Nanobody design against HypA

The target was the hydrogenase maturation factor HypA from Planctomycetota: MHEVALVESLLQSVQEHIHDSGVTGQVRRVEVVIGRLSGVVPEAFRFAFEVLSPDVLGPGCELVIREIPAVCRCRQCGAVSELSEMILYCPRCQSDDVLIEGGRDLLLQSIELDEEAESGDPRPGEPD

The starting nanobody, numbered sequentially along its chain, was: QVQLQESGGGLVQAGGSLRLSCAASGRTFSLGEVGWFRQAPGKEREFVATVNLGSGIIVYADFVKGRFTLSRDNAKNMVYLQMNSLKPEDTAVYYCGALRKGSKRPRRNDMDYWGQGTQVTVSS

Predicted starting complex, target first:
């Protein structure tokens, strides 16, 4: 259920970006970045995408998932640590002078478009 | 008031790699989208890859098939195109194009600003 709602939002974002950019064509591939602390289960997300994307983007759209960790950058000791849970202190020196980056987000990274001859686009090689 | 300068083109053997650079100068804060286009002899200019400068979302043409990667360095107002696994059919003049924030684009190759182009030639 949670991943279904996230995929619906992703698909809407893809459609809006395509519309805003003025490009046309069938979406062939979508790349997302999933933070390891986001609460998103990649396999559930992929399953929801496979179920929902054909009706929205057409058949055959591939999903590429890239997982990233959250990172703690300590200003006290200079350590850069990957986090398995959300903490507000450096795991090395326990300083609270830290910057926590990444790992909590779900982001649309890129879209790959296929030009269809029947979509109304000029065929490759035709003059303007 | 925006100038675009491409560099990095040249002659390369099939299977090789090139990295194109686009330096933007002038009123670059007004830009909403930047990208790469190419024009082979006897063909119209075609879309290769664009990035929305607000969202960071990148759109690739299908013929790229993972071989090209667009990246950017916002601090330097640079946009790059890493081209790997080059084929003779990739031979073209490559252009950097940019679109102002809020501009509407009736066609995918309708940009507000263009660079002069850089030649990429892929030999077999």
């Amino acid at each position: 259920m949670h991943e279904v709602a996230l995929v619906e939002s992703l698909l809407q974002s893809v459609q809006e970006h395509i519309h805003d950019s003025g490009v046309t064509g069938q979406v062939r591939r979508v790349e997302v970045v999933i933070g390891r602390l986001s609460g998103v289960v990649p396999e559930a997300f992929r399953f929801a995408f496979e179920v929902l994307s054909p009706d929205v983007l057409g058949p055959g759209c591939e999903l590429v998932i890239r997982e990233i960790p959250a990172v703690c950058r300590c200003r006290q000791c200079g350590a850069v640590s990957e986090l398995s849970e959300m903490i507000l202190y450096c795991p090395r020196c326990q300083s609270d002078d830290v910057l926590i980056e990444g790992g909590r987000d779900l982001l649309l990274q890129s879209i790959e478009l296929d030009e269809e001859a029947e979509s109304g686009d000029p065929r490759p090689g035709e003059p303007d | 008031q925006v100038q675009l300068q491409e560099s990095g083109g040249g002659l390369v053997q099939a299977g090789g790699s090139l990295r194109l650079s686009c330096a933007a100068s002038g009123r670059t804060f007004s830009l909403g989208e930047v990208g790469w286009f190419r024009q082979a002899p006897g063909k119209e200019r075609e879309f290769v890859a664009t990035v929305n400068l607000g969202s960071g979302i990148i759109v690739y043409a299908d013929f790229v098939k993972g071989r090209f990667t667009l990246s950017r360095d916002n601090a330097k107002n640079m946009v790059y195109l890493q081209m790997n696994s080059l084929k003779p059919e990739d031979t073209a003049v490559y252009y950097c194009g940019a679109l102002r924030k809020g501009s509407k684009r009736p066609r995918r190759n309708d940009m507000d600003y263009w660079g002069q182009g850089t030649q990429v030639t892929v030999s077999s």

Every structure and binding effect described here was computed, not measured.

Mutant 1. Glu33Lys + Arg105Glu reversed two charges on the nanobody. Glu33 in CDR1 had grazed the target's Ser21, and Arg105 in CDR3 had hydrogen-bonded to that serine's backbone. Against the parent sequence, predicted binding was worse. No reliable pose emerged, and either change could have been responsible.

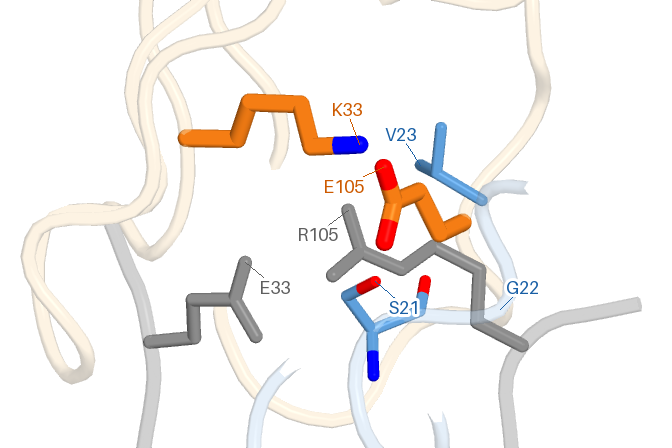
Glu33Lys + Arg105Glu near target Ser21, Gly22 and Val23, with old side chains gray, new ones orange and target residues blue. Dashes in these pictures mark polar contacts in a single prediction; the text goes by what most predictions agree on, which may be fewer bonds.

Mutant 2. Next came Ile57Met + Arg108Asn. Ile57 in CDR2 had rested against target His17, Leu108 and Ile111, while Arg108 in CDR3 had touched target Val23 and formed a salt bridge with Glu115. The model suggested that the pair greatly hindered recognition. The pose became uncertain, perhaps through loss of the salt bridge, although the two effects could not be separated.

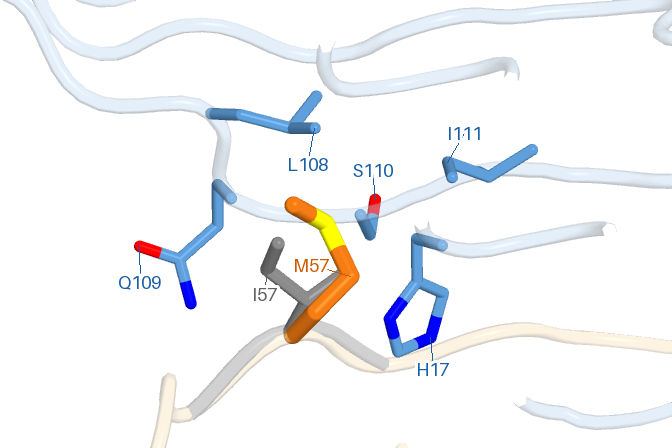
Ile57Met, laid onto the earlier pose, beside target His17 and Leu108 through Ile111.

Mutant 3. In Ile58Pro + Met111Ala, the CDR2 isoleucine had made backbone hydrogen bonds with target Gln109 and Ile111 and leaned on Ser110; the CDR3 methionine had no steady contact. This mutant was predicted to bind better and became the parent sequence. Pro58 kept the Ser110 and Ile111 contacts but, lacking an amide hydrogen, gave up the Gln109 bond. Ala111 made no steady contact. The pose shifted, moving Arg105 from target Ser21 to Gly22 and bringing Arg108 to the backbone of target Thr24. Proline may have stiffened CDR2 usefully, but neither change could be credited alone.

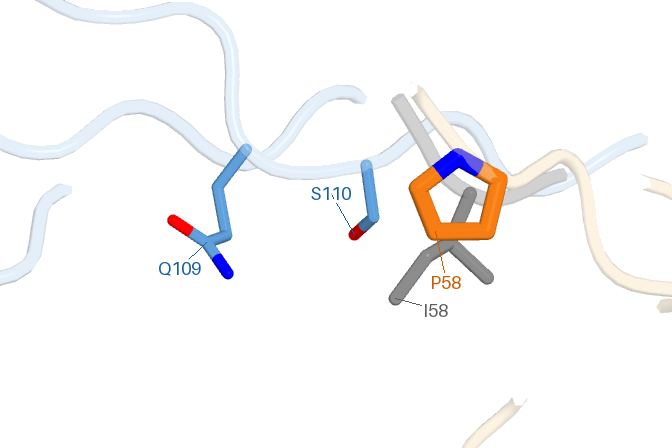
Ile58Pro beside target Gln109 and Ser110.

Mutant 4. Ser55Thr added a methyl group to a CDR2 residue that had hydrogen-bonded to target His17. Computed binding was about equivalent, so the parent sequence stayed. Threonine kept the bond and also packed against the histidine, apparently to little benefit.

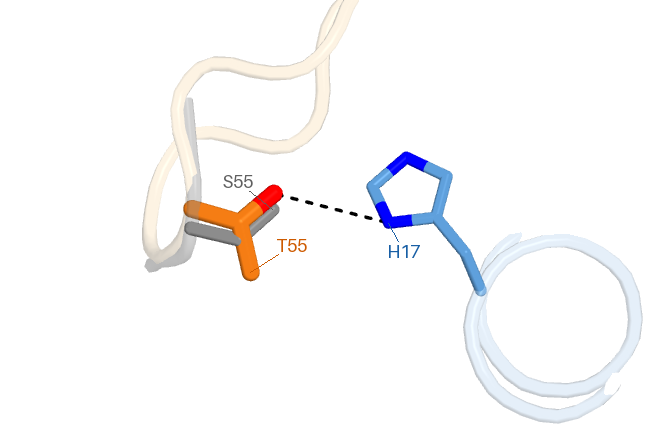
Ser55Thr beside target His17.

Mutant 5. Arg108Tyr replaced an arginine that by then had a salt bridge with target Glu116, bonds to the backbones of Thr24 and Asp114, and packing against Leu113. The model suggested that recognition suffered badly. No dependable pose remained. Like the earlier asparagine, tyrosine lacked the positive charge that probably suited this acidic stretch of the target.

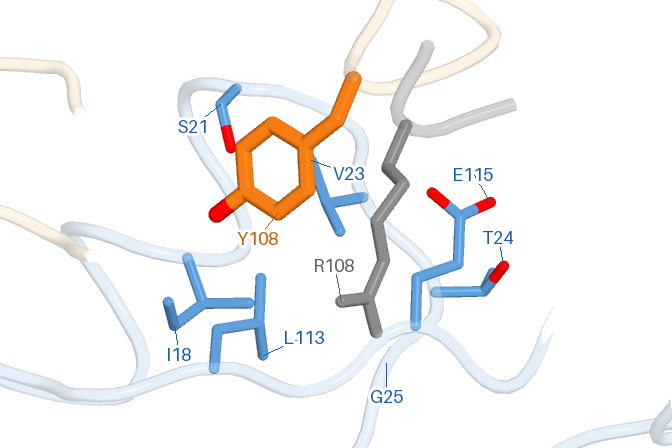
Arg108Tyr among target residues including Val23, Thr24, Leu113 and Glu115.

Mutant 6. Arg105Asn shortened and neutralized a side chain that had lain against target Gly22. Versus the parent sequence, it was expected to bind far worse. The model could not place it with confidence. That modest contact hardly explained the loss; arginine's reach or charge may have mattered.

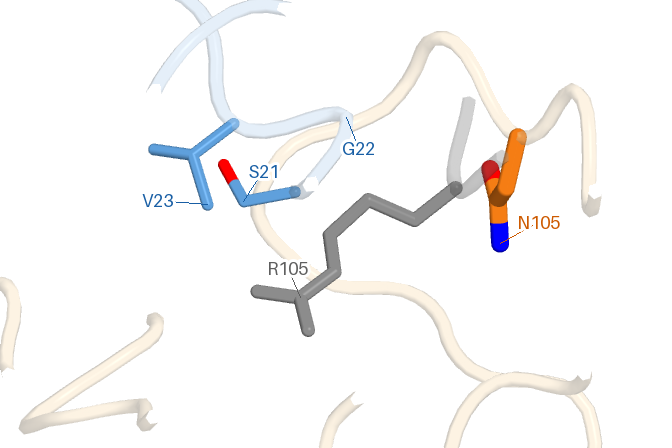
Arg105Asn near target Ser21, Gly22 and Val23.

Mutant 7. Pro58Tyr put an aromatic ring where proline had touched target Ser110 and bonded to the backbone of Ile111. Its predicted binding was worse. There was no trustworthy pose to inspect, but releasing proline's constraint on the backbone was a possible cause.

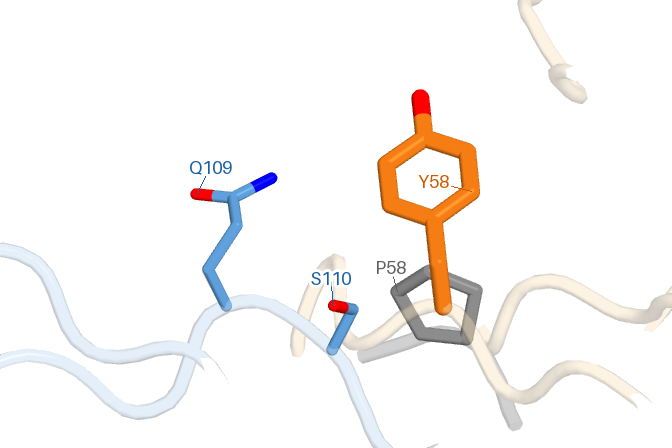
Pro58Tyr beside target Gln109 and Ser110.

Mutant 8. Pro58Met offered a flexible side chain at the same contact with target Ser110 and Ile111. The model suggested that it hindered recognition. The pose was again unresolved, so aromatic bulk alone seemed an unlikely explanation.

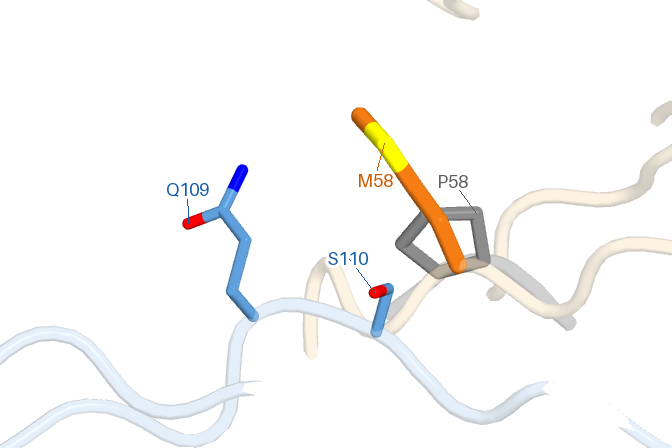
Pro58Met beside target Gln109 and Ser110.

Mutant 9. Pro58Phe placed a nonpolar ring at that Ser110 and Ile111 contact. It was predicted to bind worse than the parent sequence. Phe58 restored the backbone bond to target Gln109 and packed against Gln109 and Ser110. However, the nanobody's Asp62 lost a salt bridge with target Arg28, and Arg105 left Gly22. Local gains apparently came at a cost elsewhere.

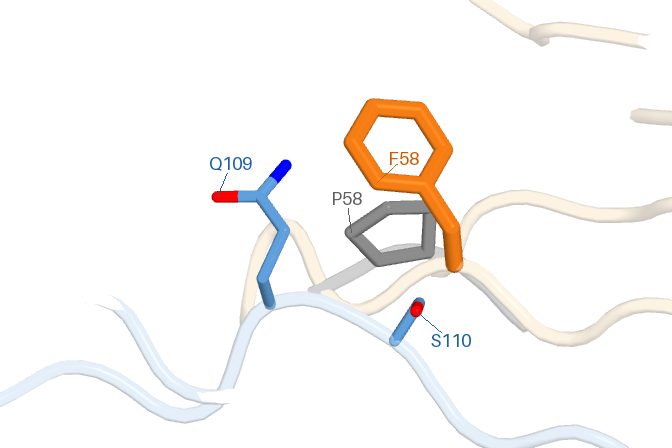
Pro58Phe beside target Gln109 and Ser110.

Mutant 10. Asn52His + Arg105Thr changed a CDR2 residue then without steady contact, along with the arginine lying on target Gly22. Computed binding was far worse. No convincing pose was found. The result fitted a need for Arg105, though His52 may have contributed.

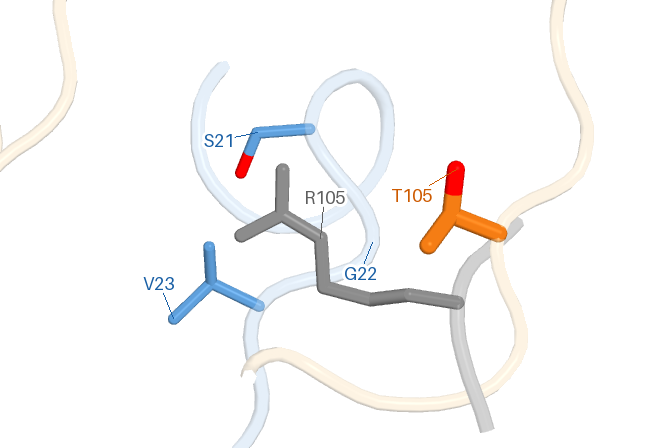
Arg105Thr near target Ser21, Gly22 and Val23.

Mutant 11. Glu33Asn put a shorter, neutral amide where glutamate had only brushed target Ser21. The model suggested that this greatly enhanced recognition, and it became the parent sequence. Asn33 hydrogen-bonded to the backbone of target Asp20 and packed against Ser21, while the nanobody's framework Phe47 reached target Val23. Removing a negative charge near Asp20 and supplying a hydrogen-bond donor plausibly helped. Lysine might have done likewise, but it had only been tried alongside the loss of Arg105.

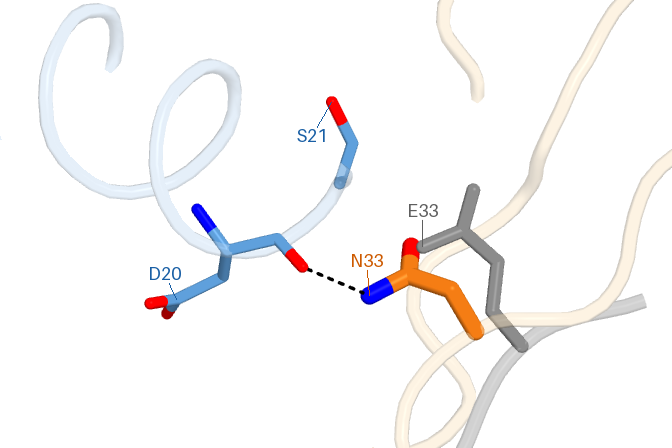
Glu33Asn beside target Asp20 and Ser21.

Mutant 12. Pro58Phe + Leu99Val changed the proline at target Ser110 and Ile111 and a CDR3 leucine that had skimmed target Ser21 and Gly22. The pair was expected to bind far worse. Phe58 regained the Gln109 bond, and Val99 only grazed target Asp20 and Ser21. The pose shifted, separating Val59 from target Ile18 and Arg105 from Gly22. Phenylalanine had already been unfavorable alone; valine's share was unclear.

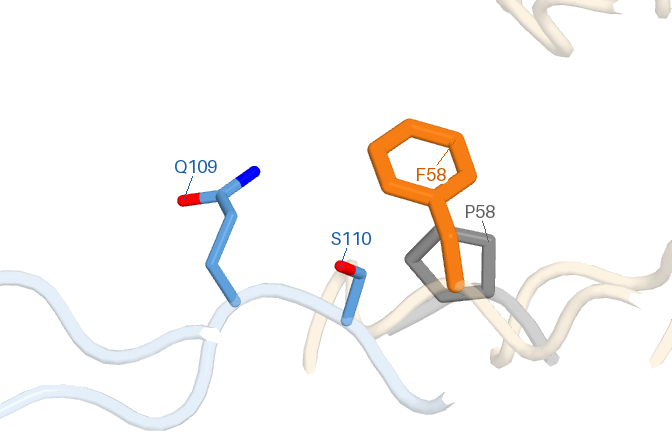
Pro58Phe beside target Gln109 and Ser110.

Mutant 13. Pro58Tyr returned in the Asn33 background, where proline still contacted target Ser110 and Ile111. Its predicted binding was worse. Tyr58 bonded to the backbones of target Gln109 and Ile111 but did not pack on Ser110. Although the nanobody's Asn109 gained a bond to target Glu115, Asn33 lost its packing on Ser21 and Val59 left Ile18, suggesting a poorer fit against the target helix.

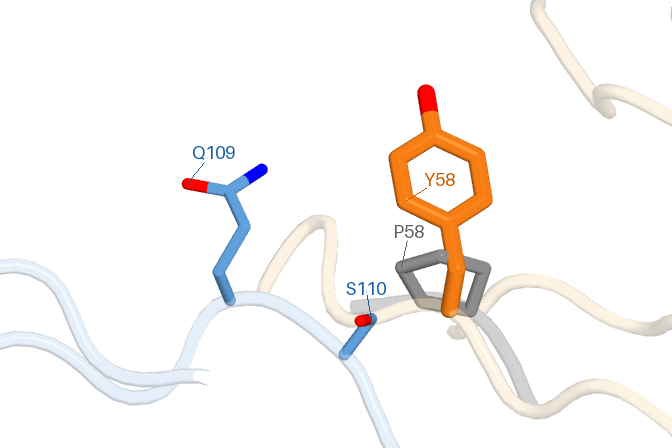
Pro58Tyr beside target Gln109 and Ser110.

Mutant 14. Lys104Tyr replaced a CDR3 lysine that had hydrogen-bonded to target His19. The model suggested little effect on recognition, and the parent sequence stayed. Tyr104 made no steady contact. In a shifted pose, Asn33 lost its bond to target Asp20, while Thr50 met target Ser21, and Phe47 and Asn109 bonded to target Glu115. Gains and losses may have balanced.

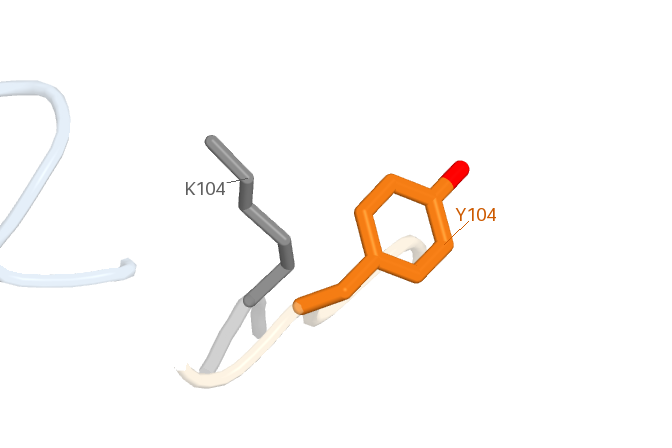
Lys104Tyr, with the old binder laid onto the new pose and no target residue close enough to draw.

Mutant 15. Asp110Asn neutralized a CDR3 residue with no steady target contact. It was predicted to bind better and became the parent sequence. Asn110 also stayed clear of the target, but the pose moved. Thr50 and Leu99 settled against target Ser21, Asn33 lost its contacts with Asp20 and Ser21, Arg105 left Gly22, and Glu46 approached the like-charged target Glu116. These contacts did not clearly explain the gain; less negative charge facing an acidic target, or an altered loop shape, might have.

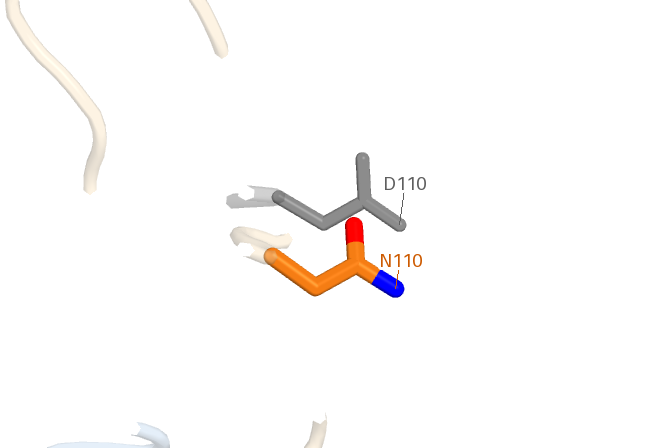
Asp110Asn, with no target residue close enough to draw.

Mutant 16. Pro58Leu + Arg107Tyr replaced the proline at target Ser110 and Ile111 and a CDR3 arginine that had just reached target Gly22. Computed binding was far worse. Leu58 recovered the Gln109 bond, and Tyr107 bonded to and packed against target Asp121, but Thr50 left Ser21 and Val59 left Ile18. Losing the proline, the positive charge or both could have been the cause.

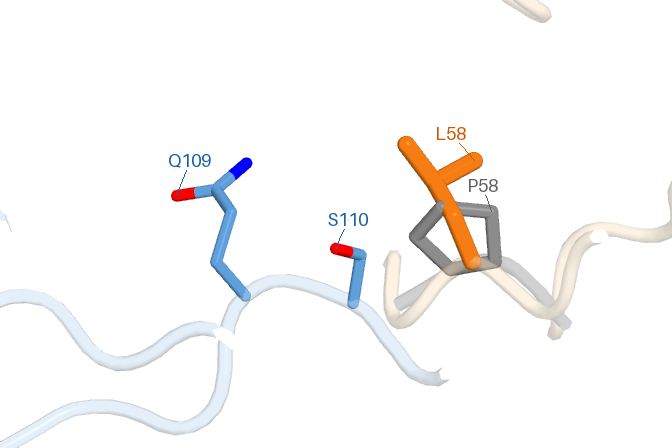
Pro58Leu beside target Gln109 and Ser110.

Mutant 17. Pro58Asn + Pro106Leu removed two prolines, one at target Ser110 and Ile111, the other in CDR3 lightly touching target Gly22. The model suggested that the pair hindered recognition. Asn58 bonded to the backbones of target Gln109 and Ile111 without packing on Ser110, Leu106 made no steady contact, and Leu99 left Ser21. Either loop may have become too flexible.

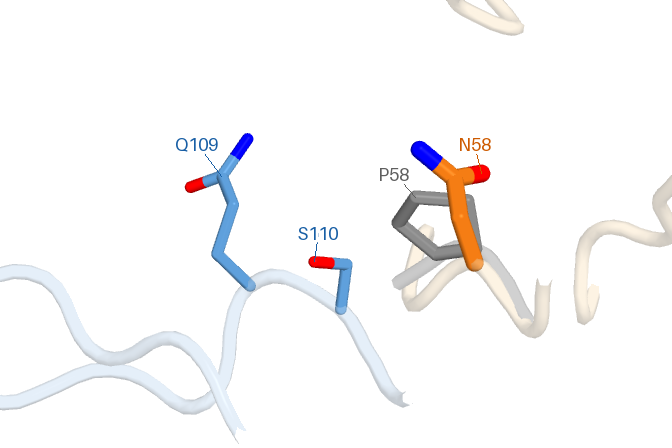
Pro58Asn beside target Gln109 and Ser110.

The best design was mutant 15, carrying Glu33Asn + Ile58Pro + Asp110Asn + Met111Ala. It had a confidently modelled interface and was predicted to bind far better than the start.

Its sequence was: QVQLQESGGGLVQAGGSLRLSCAASGRTFSLGNVGWFRQAPGKEREFVATVNLGSGIPVYADFVKGRFTLSRDNAKNMVYLQMNSLKPEDTAVYYCGALRKGSKRPRRNNADYWGQGTQVTVSS

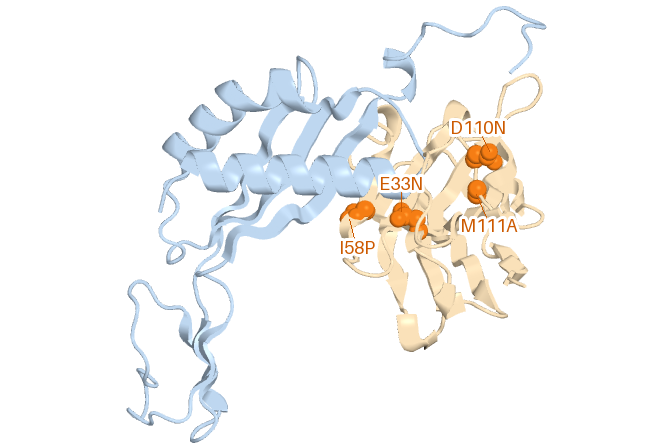
The final complex, with the target pale blue, the binder pale orange and the changed side chains as orange spheres.

Taken together, the predictions favored a binder that paired its backbone with the target strand at Ile111 and Leu113, through Pro58, Tyr60 and Asp62. Nonpolar Ile57 and Val59 covered target His17, Ile18, Leu108, Ile111 and Leu113. A small hydroxyl side chain at binder position 55, serine or threonine, bonded to His17, while Thr50 and Leu99 met target Ser21 and Phe47 met Val23.

The predictions also favored neutral asparagine over an acid at binder positions 33 and 110, and arginine at 105 and 108, even though neither arginine showed a steady contact in the final model. They argued against replacing those arginines or Pro58: every mutant that did so was predicted to bind worse, including those that regained the backbone bond to target Gln109.